Side-chain requirements for a nanobody against a helical face of MIX23

A helical surface that mixes small and branched hydrocarbon side chains with glutamates and lysines poses a problem of both shape and polarity: a binder has to cover the nonpolar patches without stranding charged groups away from water. The site examined here, on the cnidarian protein MIX23, was such a surface, and the binder was a nanobody. All structures were computer models, and every binding outcome was predicted from them rather than measured.

Target sequence, possibly a single domain: MSCEDFGEFKEALKVLRLIDDKIIYQLNKSIPTDSFAREINAEHKCRELYNELLAGYKTRDQAIKKCITLVSENTKQLRETNDKRPDDFQVMKDLRKEQTKLRLMQSELSVEEIIQQRTVKAFNERCWKYFKPPQ

Starting nanobody: EVQLLESGGGEVQPGGSLRLSCAASGFTVGDALMSWYRQAPGKQREWVSVIFISGTITYAESVKGRFTISRDNAKNTLYLQMSSLRAEDTAVYYCAKIDIEPAIISIYWGQGTLVTVKP

Folding the sequences together gives this model.
């Protein structure tokens, strides 16, 4: 049951996004903003959080975009069928359902971009002294 | 042929403890995003805890500090250690594999195991 059920797609994405809440919590708890830090511990923690952030974003980005592609392809096929059989109520119903799913998944991609921007901003603000991401 | 089979549910008094197990087959638990959910009578299924492939763990606020998720890769089993149980923890508990293979997001569910906390 891959990208067929938006409810499962949304729930899985919700769980995957919990990594960002964890990263922000750890930044606030473990990486001081303006007090003297134990520099070796801060660099190591920033490196760990950076790796976790990268892995999570790659996974979520690939999964969301793939689902959008699959649903877009199915929508195109339904639209072509509806053009050939405009009186077929079931095809029209299926097309509208698939179009709604596509809009909802595209909205989740927009939310994803906002979440990632927030987390990256928080990471950079807290870790700039201790860790420089590899080029 | 992903299969998840929960066990360890039962009746317990408030303040008591239980350990739930989820035996997995068809994949390795250490290579998957594994989670616990629960569904109280008449309510929607709610997320309880997740362990990421990296080992990162997160809990729902309602269970934080009382529940511990863990996995044993040698036994291919996911665990939920529940302590300080309360009446509101009464629910059917479900093991879940959240599949994040390239191109596919889906959730595989176990059959569930009932936990009842009685006064």

Residues were numbered sequentially along each chain, not by an antibody convention. Each candidate was made from, and compared with, the best design up to that point, called the incumbent.

The first candidate combined Ile57 to Asp in CDR2 with Ser106 to Phe and Ile107 to Arg in CDR3. Ile57 had made a backbone hydrogen bond to target Lys22, Ser106 had grazed target Ser2 and Glu8, and Ile107 had rested against target Glu11 and Ala12. The candidate ranked lower and was dropped. It could not be placed reliably on the target, so no single replacement could be blamed, although putting a charge at the nonpolar contact of position 107 was a plausible cost.

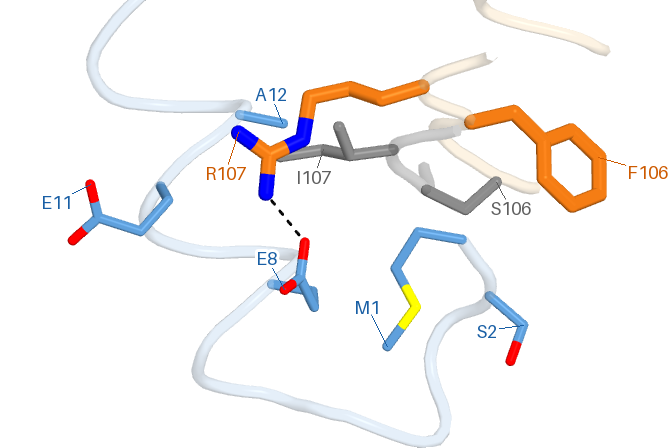
Ile107 to Arg and Ser106 to Phe near target Ser2, Glu8, Glu11 and Ala12, with old side chains gray, new ones orange and target residues blue. These views use one predicted model apiece and draw its polar contacts as dashes; only those that persist from model to model count as bonds in the text.

Ile105 to Leu altered a CDR3 residue that lay against target Phe9, Ala12 and Ala63. Predicted affinity rose, and this candidate became the incumbent. Leucine kept those contacts and also reached target Leu13 and Leu16. Because the two side chains are isomers, the gain probably came from shape: leucine branches farther from the backbone, which may have let it fit this hydrophobic pocket more closely.

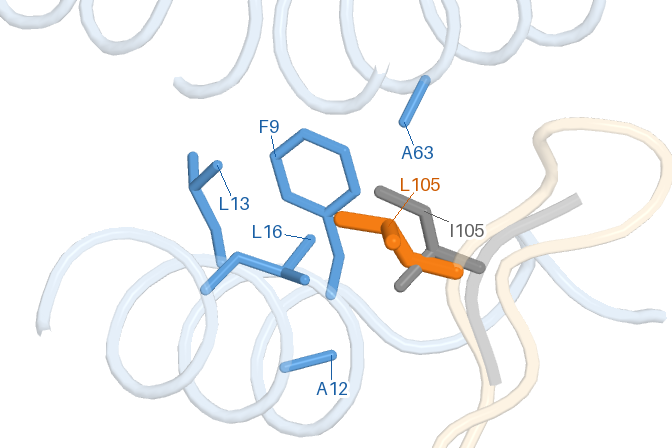
Ile105 to Leu among target Phe9, Ala12, Leu13, Leu16 and Ala63.

Ile57 to Thr changed a CDR2 residue that now only brushed target Lys22. The ranking was essentially unchanged, and the incumbent stayed. Thr57 made a backbone hydrogen bond to that lysine, but such a bond needs no particular side chain and brought no evident benefit.

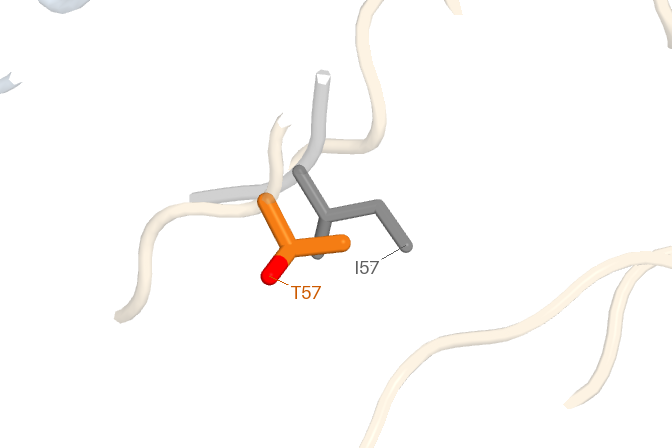
Ile57 to Thr, with no target residue close enough to be drawn.

In CDR3, Pro102 to Asp replaced a residue with no persistent target contact. The predicted effect was positive, and Asp102 was carried forward. The aspartate made only glancing contact with target Lys66, while binder Phe52 lost contact with target Leu16 and binder Leu105 with target Phe9. Attraction to the lysine or a less constrained loop might have helped, but the contacts did not establish a cause.

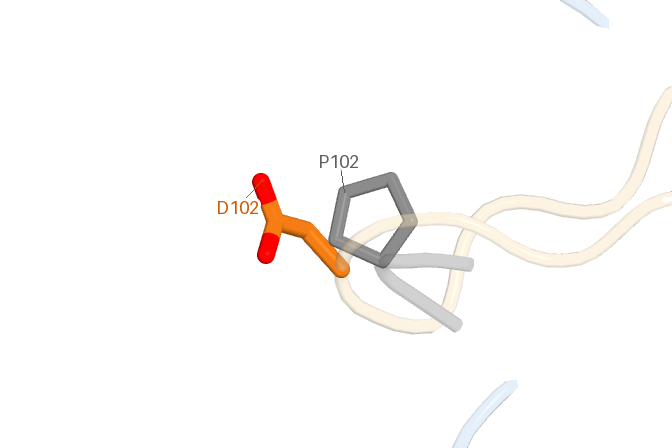
Pro102 to Asp, with no target residue within drawing range.

Ile98 to Tyr put an aromatic ring where CDR3 met target Ala12 and Val15. Computed binding went down, so Ile98 was retained. Tyrosine touched the same residues, while binder Leu105 regained target Phe9 and binder Ile107 lost its packing against target Glu11. The larger ring may have displaced its neighbors without finding new partners of its own.

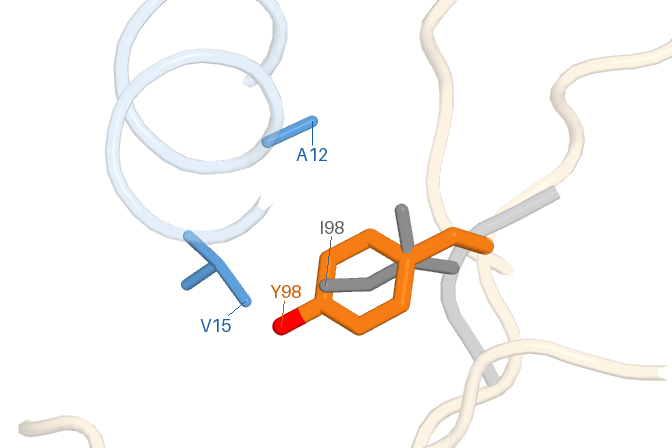
Ile98 to Tyr beside target Ala12 and Val15.

Leu105 to Thr altered the residue nestled among target Ala12, Leu13, Leu16 and Ala63, whose backbone also hydrogen-bonded to target Ser2. By the model, this candidate was far less likely to bind, and it was discarded. No dependable bound arrangement emerged. Threonine is shorter and carries a hydroxyl, so it probably underfilled the pocket and suited its hydrocarbon lining poorly.

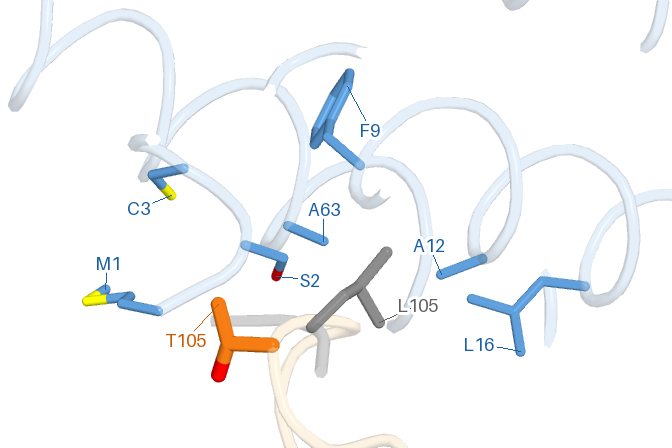
Leu105 to Thr with target Ser2, Phe9, Ala12, Leu16 and Ala63.

Ile57 to Thr was then tested with Asp102 present, the isoleucine still in marginal contact with target Lys22. Predicted affinity held about level, and the replacement was not adopted. The backbone hydrogen bond to the lysine appeared again, and binder Phe52 reached target Leu18, showing that added contacts need not improve a ranking.

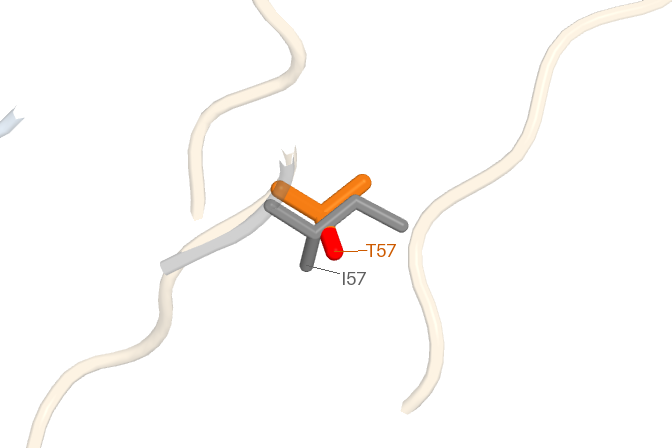
Ile57 to Thr, without any target residue near enough to show.

Another candidate joined Val50 to Met in CDR2 with Ile104 to Thr and Leu105 to Met in CDR3. Val50 had touched target Val15, Ile104 had lain against target Cys3 and Lys66, and Leu105 had occupied its pocket. The combination ranked far lower and was set aside. The model gave no trustworthy placement. Disturbing several branched nonpolar side chains at once probably spoiled the fit, but their shares of the loss could not be separated.

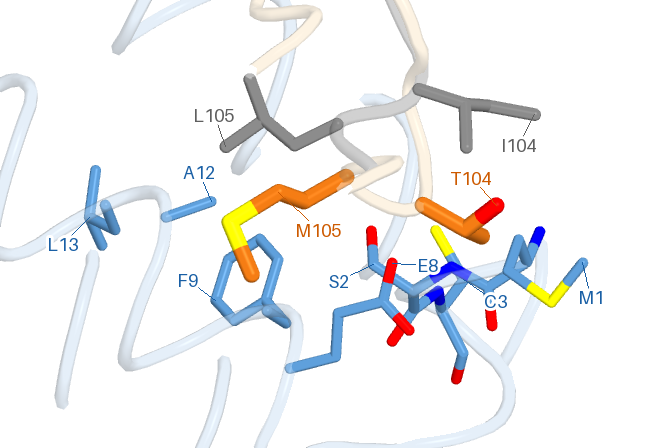
Leu105 to Met and Ile104 to Thr, laid onto the earlier design's pose, near target Ser2, Cys3, Phe9, Ala12 and Leu13.

Ile104 to Tyr enlarged the side chain next to target Cys3 and Lys66. Predicted affinity fell, and isoleucine stayed. Tyrosine kept both partners and added target Leu70, binder Asp102 gained a backbone hydrogen bond to target Lys66, and binder Leu105 recovered target Phe9. These gains did not explain the decline, though accommodating the ring may have strained the loop.

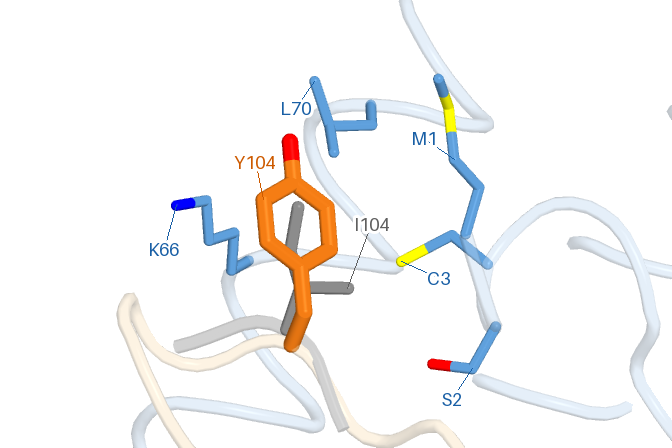
Ile104 to Tyr near target Cys3, Lys66 and Leu70.

Ile98 to Tyr and Ile104 to Tyr were next combined with Ile107 to Glu. On the target, Ile98 had contacted Ala12 and Val15, Ile104 had contacted Cys3 and Lys66, and Ile107 had covered Glu8, Glu11 and Ala12, with a backbone hydrogen bond to Glu8. The predicted effect was strongly negative, and the incumbent stood. The bound geometry was uncertain. Each tyrosine had been unfavorable alone, and a carboxylate beside the target's glutamates may have added repulsion.

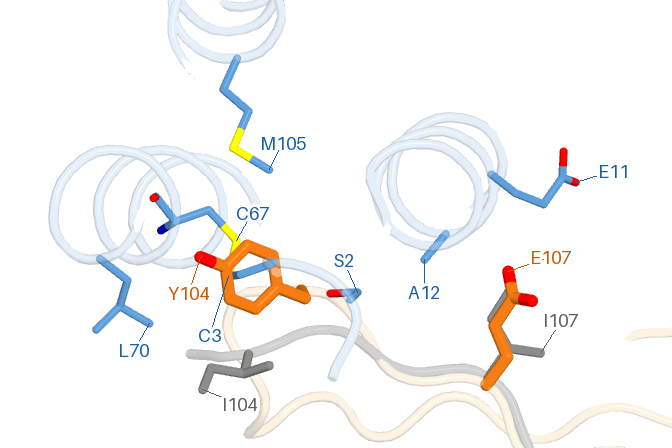
Ile104 to Tyr and Ile107 to Glu, laid onto the earlier design's pose, near target Ser2, Cys3, Glu11, Ala12 and Leu70.

Phe52 to Tyr added a hydroxyl to the CDR2 ring resting on target Ile19. Computed binding scarcely moved, and phenylalanine was kept. Tyrosine preserved that contact and hydrogen-bonded to the backbone of target Val15 and Ile19. The new bonds may only have repaid the cost of taking the hydroxyl out of water.

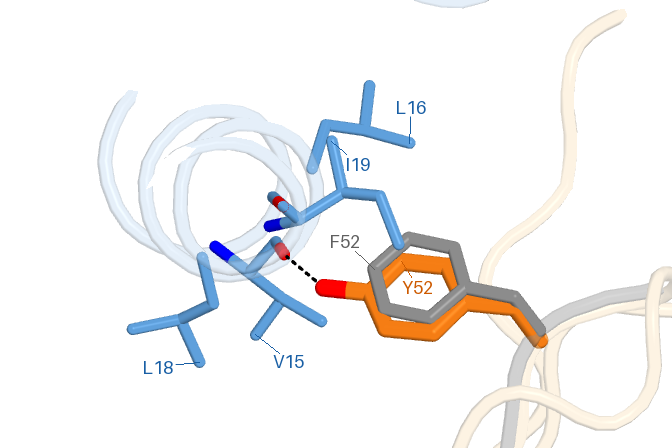
Phe52 to Tyr beside target Val15, Leu16, Leu18 and Ile19.

Leu105 to Ala trimmed to a methyl group the side chain that met target Ala12, Leu13, Leu16 and Ala63. Predicted affinity fell sharply, and leucine remained. Alanine touched only target Phe9, and the backbone bonds to target Ser2 disappeared. Binder Ile107 also lost its hold on target Glu8, and contacts gained elsewhere did not compensate. As with threonine, the loss suggested that filling this pocket helped seat the surrounding loop.

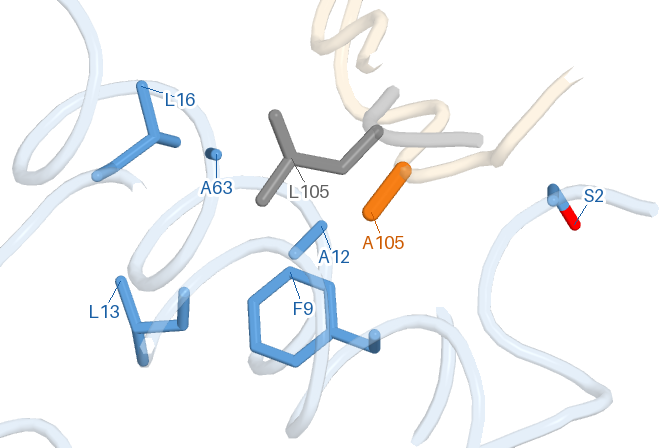
Leu105 to Ala with target Ser2, Phe9, Ala12, Leu13, Leu16 and Ala63.

Ile57 to Arg introduced a long, positive side chain where isoleucine had skimmed target Lys22. The candidate ranked about even with the incumbent and was not kept. Arginine touched the lysine just as lightly, and binder Phe52 gained target Leu18. Tolerance of such different residues suggested that side chain 57 faced mostly solvent.

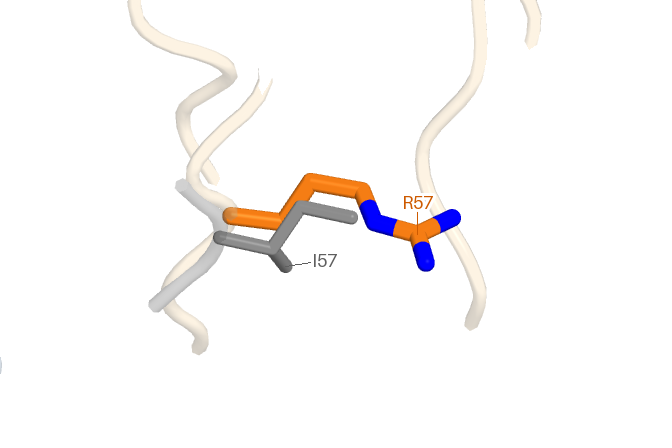
Ile57 to Arg, with no target residue close enough to appear.

Leu33 to Val in CDR1 was combined with Ile57 to Thr in CDR2 and Ile100 to Ser in CDR3. Leu33 had lightly touched target Val15 and Leu16, Ile57 had grazed target Lys22, and Ile100 had leaned on target Thr59. Computed binding went up, and all three replacements were carried forward. Val33 settled against target Leu16, Thr57 made its backbone bond to the lysine, and Ser100 kept only faint contact with target Thr59. Binder Phe52 gained target Leu16 and Leu18, and binder Thr58 also met the latter. Smaller side chains may have let the nanobody sit closer to the helix, but no single replacement could be credited, and Thr57 alone had been neutral.

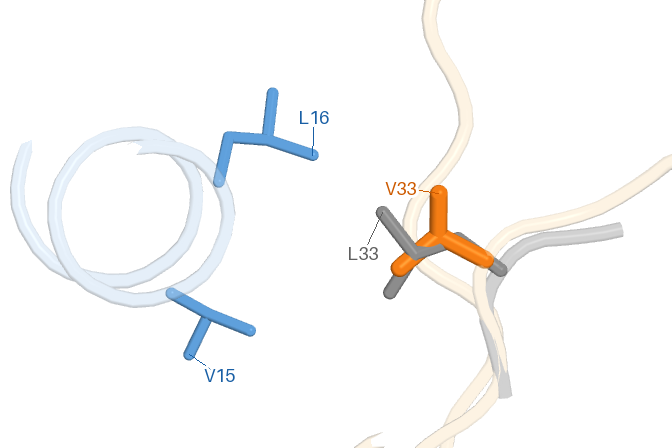
Leu33 to Val beside target Val15 and Leu16.

Phe52 to Leu exchanged the ring that now spanned target Leu16, Leu18 and Ile19 for a smaller aliphatic group. The model judged this candidate less likely to bind, and Phe52 stayed. Leucine reached only target Ile19, while binder Trp47 lost target Val15 and binder Thr58 lost target Leu18. Since tyrosine had been tolerated, the breadth of an aromatic ring probably mattered here.

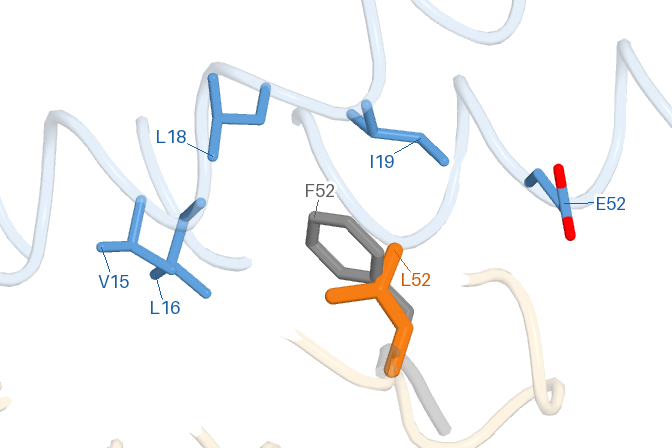
Phe52 to Leu near target Val15, Leu16, Leu18 and Ile19.

The best design overall carried Leu33 to Val, Ile57 to Thr, Ile100 to Ser, Pro102 to Asp and Ile105 to Leu. It ranked far higher than the starting nanobody, and its interface was predicted with confidence.

Its sequence: EVQLLESGGGEVQPGGSLRLSCAASGFTVGDAVMSWYRQAPGKQREWVSVIFISGTTTYAESVKGRFTISRDNAKNTLYLQMSSLRAEDTAVYYCAKIDSEDAILSIYWGQGTLVTVKP

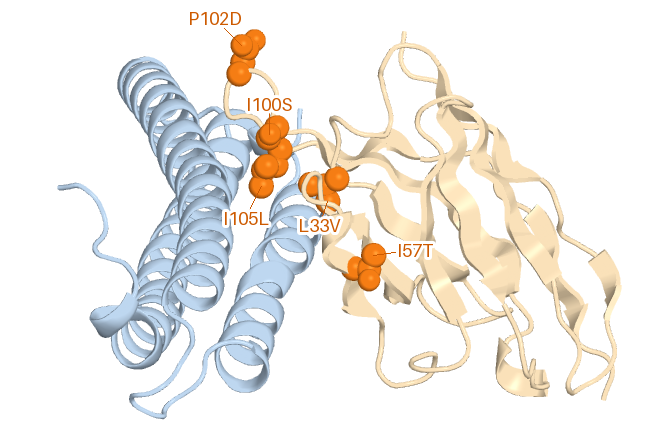
The final complex, with the target pale blue, the binder pale orange and side chains that differ from the start as orange spheres.

Taken together, the predictions favored a binder that covered the target's nonpolar stripe from Phe9 to Ile19 with closely fitted side chains. The clearest preference was for leucine at binder position 105, in the pocket formed by target Phe9, Ala12, Leu13, Leu16 and Ala63. An aromatic ring was favored at binder position 52, and isoleucine over tyrosine at 98 and 104. Binder Val33, Trp47, Val50 and Ile107 extended the nonpolar cover, though none was tested alone. Hydrogen bonds bordered it, from binder Tyr37 to target Glu11 and from binder Ser54 and Thr56 to target Glu52. At the binder's periphery, aspartate was preferred to proline at 102, while 57 accepted isoleucine, threonine or arginine.

The predictions argued against short or polar side chains at binder position 105, extra bulk at 98 or 104, and loss of the ring at 52. Charge at 107 was also suspect, although it appeared only alongside other replacements. In these models, fitting the hydrophobic surface counted for more than adding hydrogen bonds.